A tyrosine on a helix of the probable GTP-binding protein EngB from Fannyhessea vaginae lay among aliphatic side chains from a nanobody's CDR2, in a site that mixed hydrophobic and charged residues.

The target sequence was: MNENKGISMAIQYEQAHFEAAYGTAQQLPASTTPEIIFCGRSNVGKSSLINKLLKRKALARTSSQPGKTANINFFNVDGIRFVDLPGYGFAKVSKAERERWSSLISGYFEDNRSFNLVICLIDIRIDAQQLDKDMLTYVIHEELPYVVAFTKADKLTHSKALAARTKLCKALEVPQDKTIITSAETGEGMADLRRCIEEHALS

The starting nanobody was: QVQLVESGGGLVQVGGSLRLSCVVSGSFDDFANYGWYRQAPGKRREMVADIILGVLKIYAGSVKGRFTISRDNAKKTSYLQMNNVKPEDTGVYYCRLTDEGEYWGQGTQVTVSS

The predicted pose of the binder on its target:
């Protein structure tokens, strides 16, 4: 049976387009369609993962430069918004930029939005970080649907990736069945992640 | 080094209001997380309210809608506004600060009288 041909006609990922970027919470559009949210530390590989998910090379772009304005980016595919939150934990930003980031993030999560799925990206190679645990604590406490995507698995052997996941899940207090090991480089985990997205966006 | 001092505790009538303050001294990140925890007699210390990632507020279900956590960065102070208090809110309230370390105050007693 060809799993890609006739079974899922719901989301044509390659038809994704950039919708808009917003720098302040008051600019955010009304939440009238499903939203899939991507969050994680700066440099976790979020843009690469989004591009791989959407079968695109450069639709999402990294904002890694110090002092560069961090925005929420909306991408749209088949009426579903893929919401790319600005990364947290970026060093050497001004106090004013951190305050703007804070207002933007609190405004997004405190708004009346369709929180269909929060995809929390965590670099599989790095020991558990407090900022990632803080984000997961918020998401779990607010009962938002979520999944953890452990990124950059191509940098580890398979056995080391499995061991790292076990260690990270324990430290982050997240069940292993809420996690997916991924690589934007090889495509590992993308089919599972797309299935998870479809289950939460097309219910 | 980092010290937290709670104030504003005391006796309050059921249905009344009370405002707790936590002043922090020492050197810490301007965007450190503030929290308020409490311990009732015979119970474990529990989260009441947290500000996490420096900005996102979470509340225990038993206090949501009644209590509000806030911060004043210029005064290095966290506040817990307690409205419509109930007997089960009685306990010792502890301020918590986290950045790279974790710091606790000595606690302030809140007693809700019927």
């Amino acid at each position: 049976m060809n799993e890609n041909k006739g079974i899922s006609m719901a989301i044509q990922y390659e038809q994704a387009h950039f919708e808009a970027a917003y720098g302040t919470a008051q600019q955010l559009p009304a939440s009238t369609t499903p939203e899939i949210i991507f969050c994680g530390r700066s440099n976790v590989g979020k843009s690469s993962l989004i591009n791989k998910l959407l079968k695109r090379k450069a639709l999402a772009r990294t904002s890694s430069q110090p002092g560069k304005t961090a925005n929420i980016n909306f991408f749209n595919v088949d009426g579903i918004r893929f919401v790319d939150l600005p990364g947290y934990g970026f060093a050497k930003v001004s106090k004013a930029e951190r305050e703007r980031w804070s207002s933007l993030i609190s405004g997004y999560f405190e708004d009346n939005r369709s929180f269909n799925l929060v995809i929390c990206l965590i670099d599989i190679r790095i020991d558990a970080q407090q900022l990632d645990k803080d984000m997961l604590t918020y998401v779990i406490h607010e009962e938002l649907p979520y999944v953890v995507a452990f990124t950059k698995a191509d940098k580890l052997t398979h056995s080391k990736a499995l061991a790292a996941r076990t260690k990270l899940c324990k430290a982050l207090e997240v069940p292993q069945d809420k996690t997916i090991i991924t690589s934007a480089e090889t495509g590992e985990g993308m089919a599972d992640l797309r299935r998870c997205i479809e289950e939460h966006a097309l219910s | 080094q980092v010290q937290l001092v709670e104030s504003g505790g005391g006796l309050v009538q059921v249905g009344g209001s009370l405002r707790l303050s936590c002043v922090v001294s020492g050197s810490f990140d301007d965007f450190a997380n503030y929290g308020w925890y409490r311990q009732a007699p015979g119970k474990r210390r529990e989260m009441v309210a947290d500000i996490i990632l420096g900005v996102l507020k979470i509340y225990a279900g038993s206090v949501k809608g009644r209590f509000t956590i806030s911060r004043d960065n210029a005064k290095k102070t966290s506040y817990l506004q307690m409205n419509n208090v109930k007997p089960e809110d009685t306990g010792v309230y502890y301020c918590r600060l986290t950045d790279e370390g974790e710091y606790w105050g000595q606690g302030t007693q809140v007693t809700v009288s019927s």

Numbering ran sequentially along each chain, following no antibody convention. The tyrosine, target Y138, met binder I52, L56 and I58, while CDR1 reached target R98 and D134. All structures and judgments of binding here were computed, and none was tested by experiment. Each round modified the best design so far, termed the parent.

The first round made I52L in CDR2, where isoleucine rested against target D134, T137 and Y138. The substitution was expected to enhance affinity and was carried forward. Leucine touched the same residues, so the contacts did not explain the gain, although its different branching may have fitted the helix more comfortably.

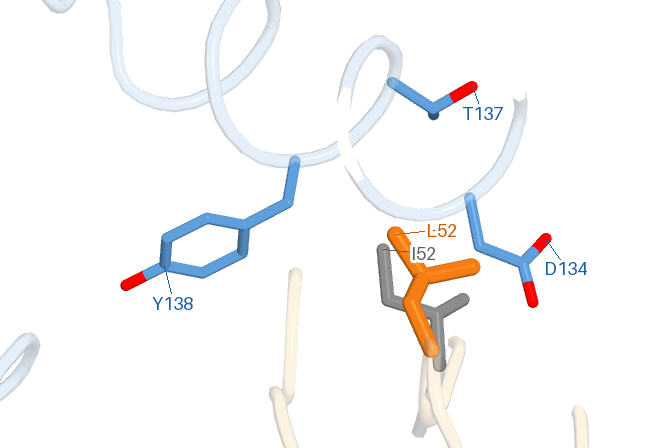
Binder I52L, with the old side chain in gray, the new one in orange and target D134, T137 and Y138 in blue. The close-ups each come from a single predicted structure, whose polar contacts are dashed; a bond that most other predictions lack is treated as absent in the text.

Round two combined D30E in CDR1 with D99E in CDR3, neither aspartate having had a lasting target contact. The pair came out ahead in the prediction, and both entered the parent. Binder E30 lay against target K95 and formed a salt bridge with it, while binder E99 made no steady contact. Glutamate's longer reach at position 30 was a plausible cause, but neither substitution was tested alone.

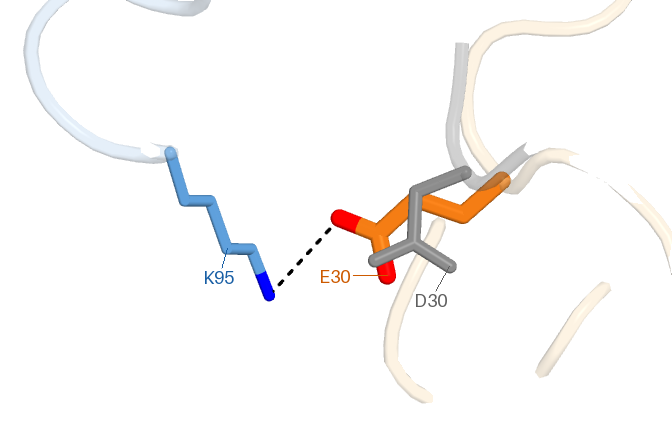
Binder D30E beside target K95.

In round three, L53G removed a CDR2 side chain nestled among target Y88, L131, D134 and M135. Predicted affinity fell sharply. Glycine kept only the backbone hydrogen bond to D134, neighbouring contacts rearranged, and the salt bridge to target K95 disappeared. Leucine probably filled a largely hydrophobic hollow that its neighbours could not adequately cover.

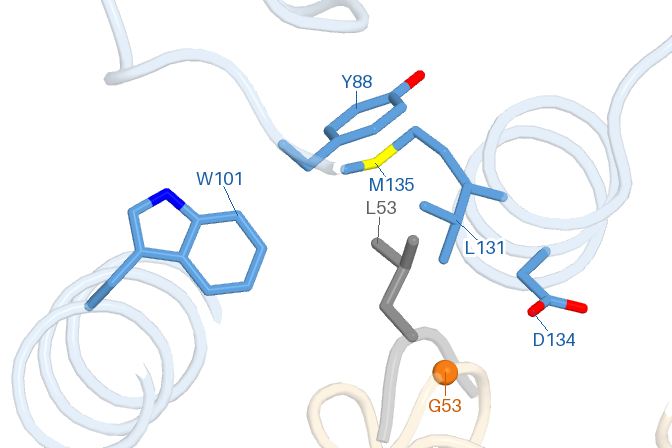
Binder L53G with target Y88, W101, L131, D134 and M135.

Round four tested F31G in CDR1, whose phenyl ring lay against target R98 and E99. This variant came out behind in the prediction. Glycine only grazed R98, and a new salt bridge from binder D29 to that arginine apparently could not replace the ring's packing along the long target side chains.

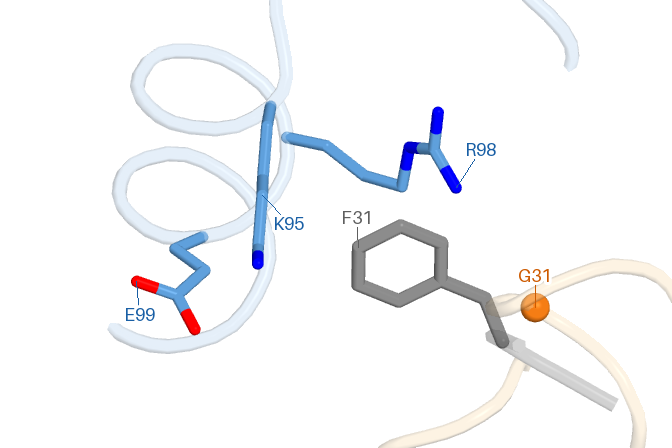
Binder F31G with target K95, R98 and E99.

Binder L56, in CDR2, contacted target I105, S106, F109 and Y138 before round five introduced L56I. The substitution was expected to reduce affinity greatly. Isoleucine retained I105 and Y138 but lost S106 and F109. Since the two side chains are isomers, shape was the likely cause, with branching next to the backbone suiting this surface poorly.

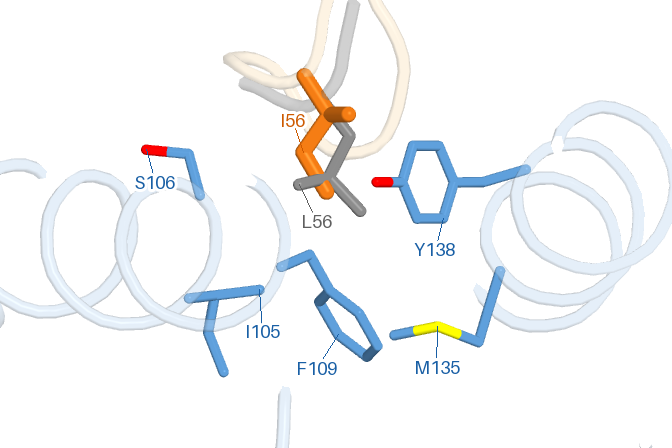
Binder L56I with target I105, S106, F109, M135 and Y138.

Round six paired D29K, at a CDR1 position without a steady partner, with L56M, replacing the leucine against target I105, S106, F109 and Y138. The prediction placed the pair behind the parent. K29 remained unengaged, methionine exchanged target S106 for M135, and the bridge to target K95 was lost. Either altered packing or a positive charge beside binder E30 could have been responsible.

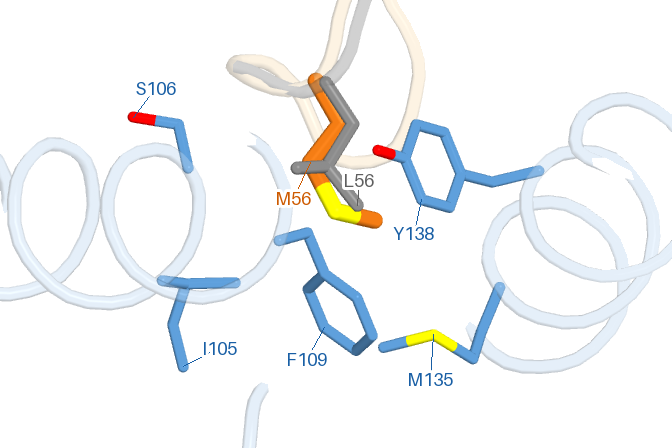
Binder L56M with target I105, S106, F109, M135 and Y138.

In round seven, D29E lengthened the same unengaged aspartate while preserving its charge. A reduction in affinity was predicted. Glutamate likewise found no stable partner, leaving the result unexplained by the contacts.

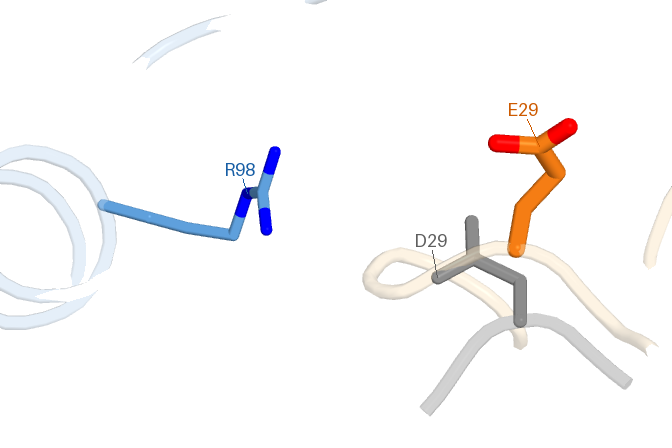
Binder D29E with target R98.

Round eight joined F31T, at the ring against target R98 and E99, with Y59S, at a CDR2 residue whose backbone hydrogen-bonded to target H141. Together they came out behind in the prediction. Serine preserved the backbone bond, but threonine made no lasting contact and the bridge to target K95 was absent. Loss of the ring seemed the likelier cause, though Y59S could have contributed.

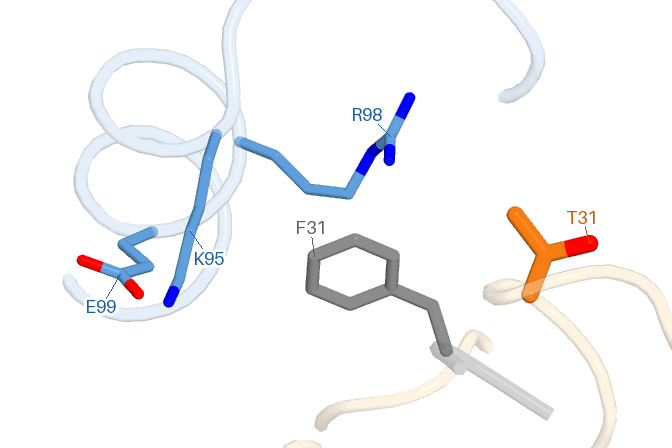
Binder F31T with target K95, R98 and E99.

F31Q, in round nine, put a flexible polar side chain where phenylalanine had met target R98 and E99. It was expected to reduce affinity. Glutamine scarcely reached R98, and binder E30 lost its bridge to target K95, suggesting that length could not stand in for a broad nonpolar face.

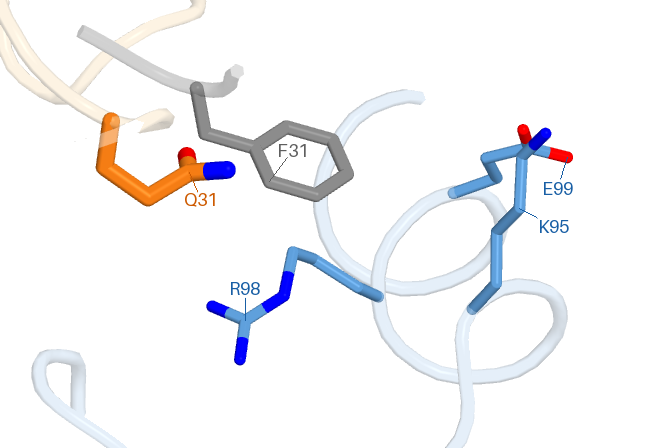
Binder F31Q with target K95, R98 and E99.

Round ten introduced L52Y and L56Y. The first leucine had touched target D134, T137 and Y138, and the second I105, S106, F109 and Y138. The variant fell far behind in the prediction. No reliable binding arrangement emerged, so new contacts could not be assigned. Bulky rings may have crowded the surface around Y138, but their individual effects were unresolved.

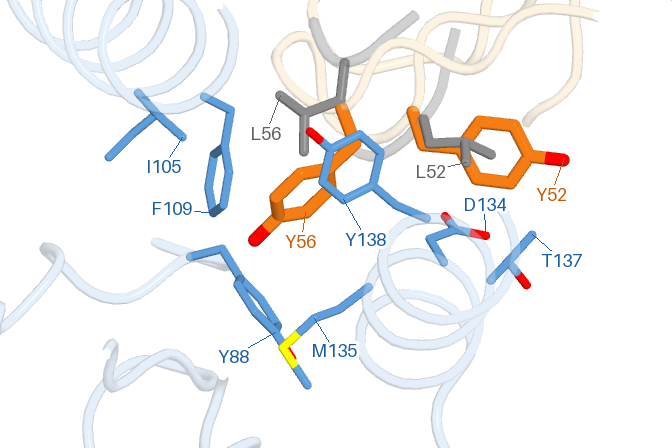
Binder L52Y and L56Y with target residues including I105, F109, D134, T137 and Y138.

In round eleven, T98V replaced a hydroxyl with a methyl group at a CDR3 position lacking steady contact. Predicted affinity was essentially unchanged, and the parent was retained. Valine leaned against target Q130, a contact that apparently added little.

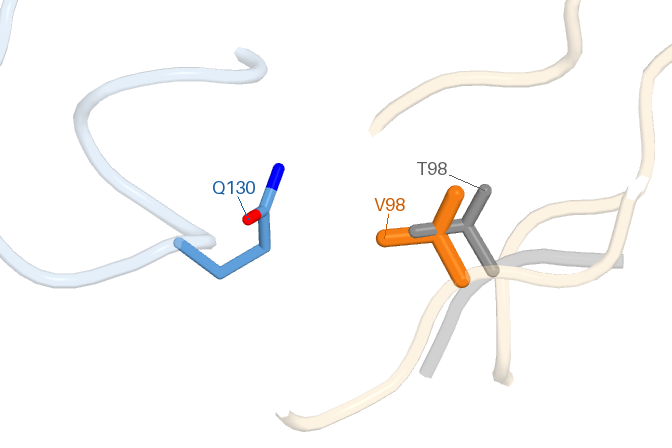
Binder T98V beside target Q130.

Round twelve combined E30Q, neutralizing the partner of target K95, with K57F, at a CDR2 lysine that only brushed target Y138 and E142. The combination was expected to reduce affinity. Glutamine lost the salt bridge and hardly met K95, while phenylalanine remained as peripheral as lysine. Binder V55 shifted from target S106 to W101 and I105, and binder T98 reached target Q130. The missing charge pair offered a reasonable explanation, although it was not isolated.

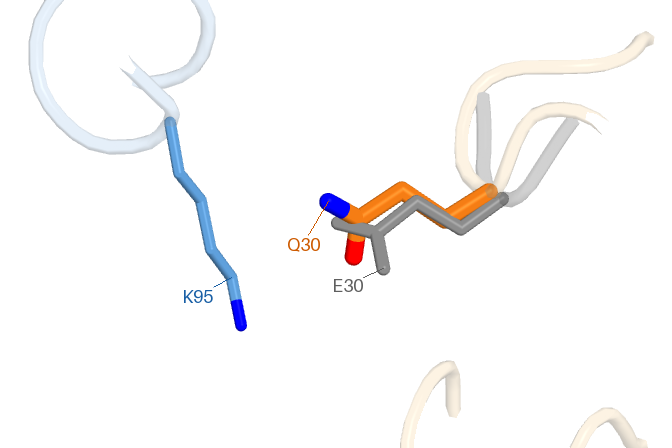
Binder E30Q beside target K95.

Round thirteen made L56F at the leucine seated against target I105, S106, F109 and Y138. The parent stayed ahead in the prediction. Phenylalanine gained M135, but both it and binder V55 lost S106, and binder K64 lost its salt bridge to target E142. The larger ring may have displaced the surrounding interface.

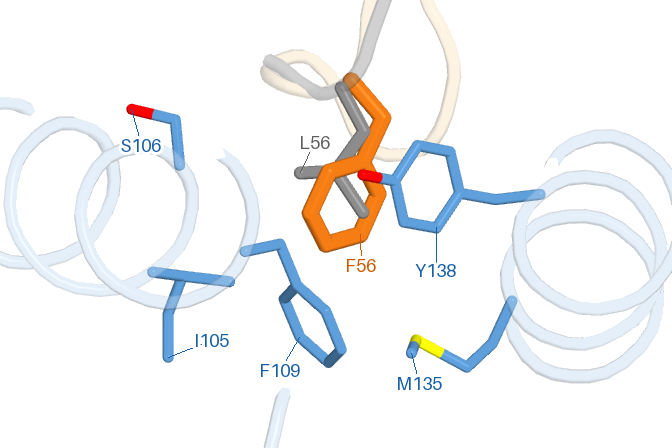
Binder L56F with target I105, S106, F109, M135 and Y138.

In round fourteen, D29S altered the unengaged CDR1 aspartate and N33S shortened a hydrogen-bond partner of target D134. The pair came out about level in the prediction and was not adopted. S33 kept the hydrogen bond, binder E30 switched its salt bridge from target K95 to R98, and binder F31 gained target Y88. These gains may have balanced the losses, which included binder L53's backbone bond to D134 and binder K64's bridge to target E142.

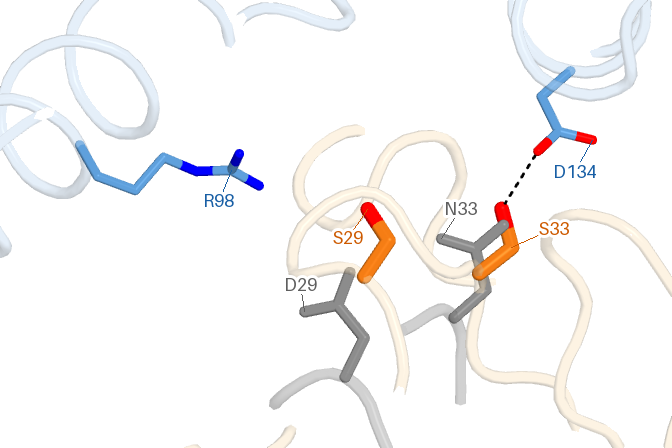
Binder D29S and N33S with target R98 and D134.

Round fifteen introduced charges through F31D and L52R, where phenylalanine had contacted target R98 and E99, and leucine target D134, T137 and Y138. Affinity was expected to decline. D31 formed a salt bridge with R98, and R52 formed one with D134, keeping T137 but losing Y138. Binder L56 also gained target M135. The new charge pairs probably did not repay the lost nonpolar packing and the cost of shedding water, though the substitutions were not separated.

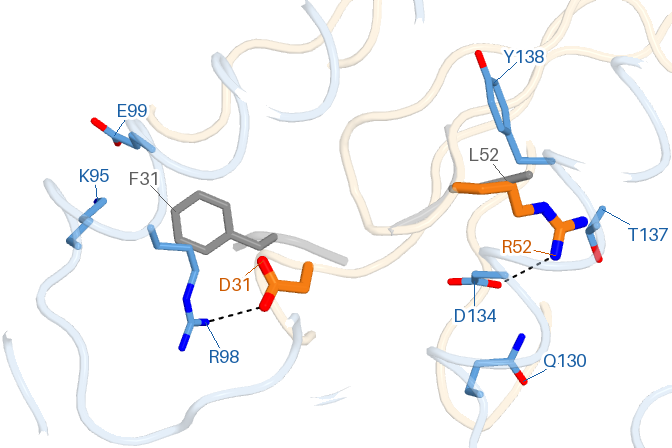
Binder F31D and L52R with target residues including R98, E99, D134, T137 and Y138.

The best design overall was the parent established in round two, which carried I52L, D30E and D99E and came out far ahead of the start in the prediction, with a confidently modelled interface.

Its sequence was: QVQLVESGGGLVQVGGSLRLSCVVSGSFDEFANYGWYRQAPGKRREMVADILLGVLKIYAGSVKGRFTISRDNAKKTSYLQMNNVKPEDTGVYYCRLTEEGEYWGQGTQVTVSS

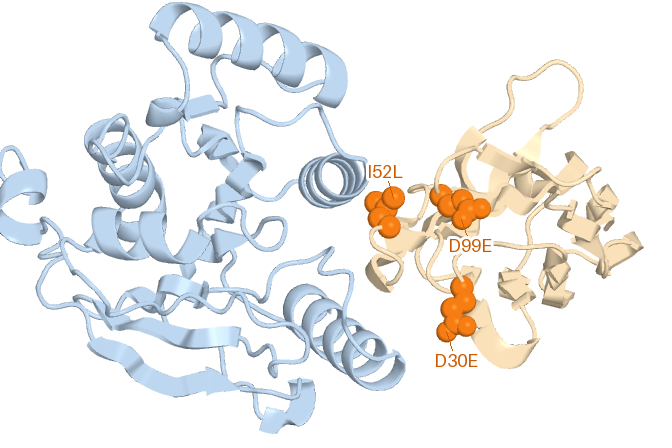
The whole final complex, with the target in pale blue, the binder in pale orange and side chains differing from the start as orange spheres.

The predictions favored a binder built around closely fitting CDR2 leucines: L52 against target T137 and Y138, L53 among target Y88, L131 and M135, and L56 across target I105, S106, F109 and Y138. In CDR1 they favored an aromatic ring at position 31 against target R98 and, less certainly, a glutamate at position 30 within reach of a basic target residue. Polar links from binder N33, the Y59 backbone and framework K64 to target D134, H141 and E142, respectively, accompanied this packing, although none was shown to be essential. The changes to avoid were removing the side chain at binder position 53, replacing leucine at 56 even with another hydrophobic residue, lengthening D29 to glutamate, and trading the ring at 31 for a small, polar or charged residue.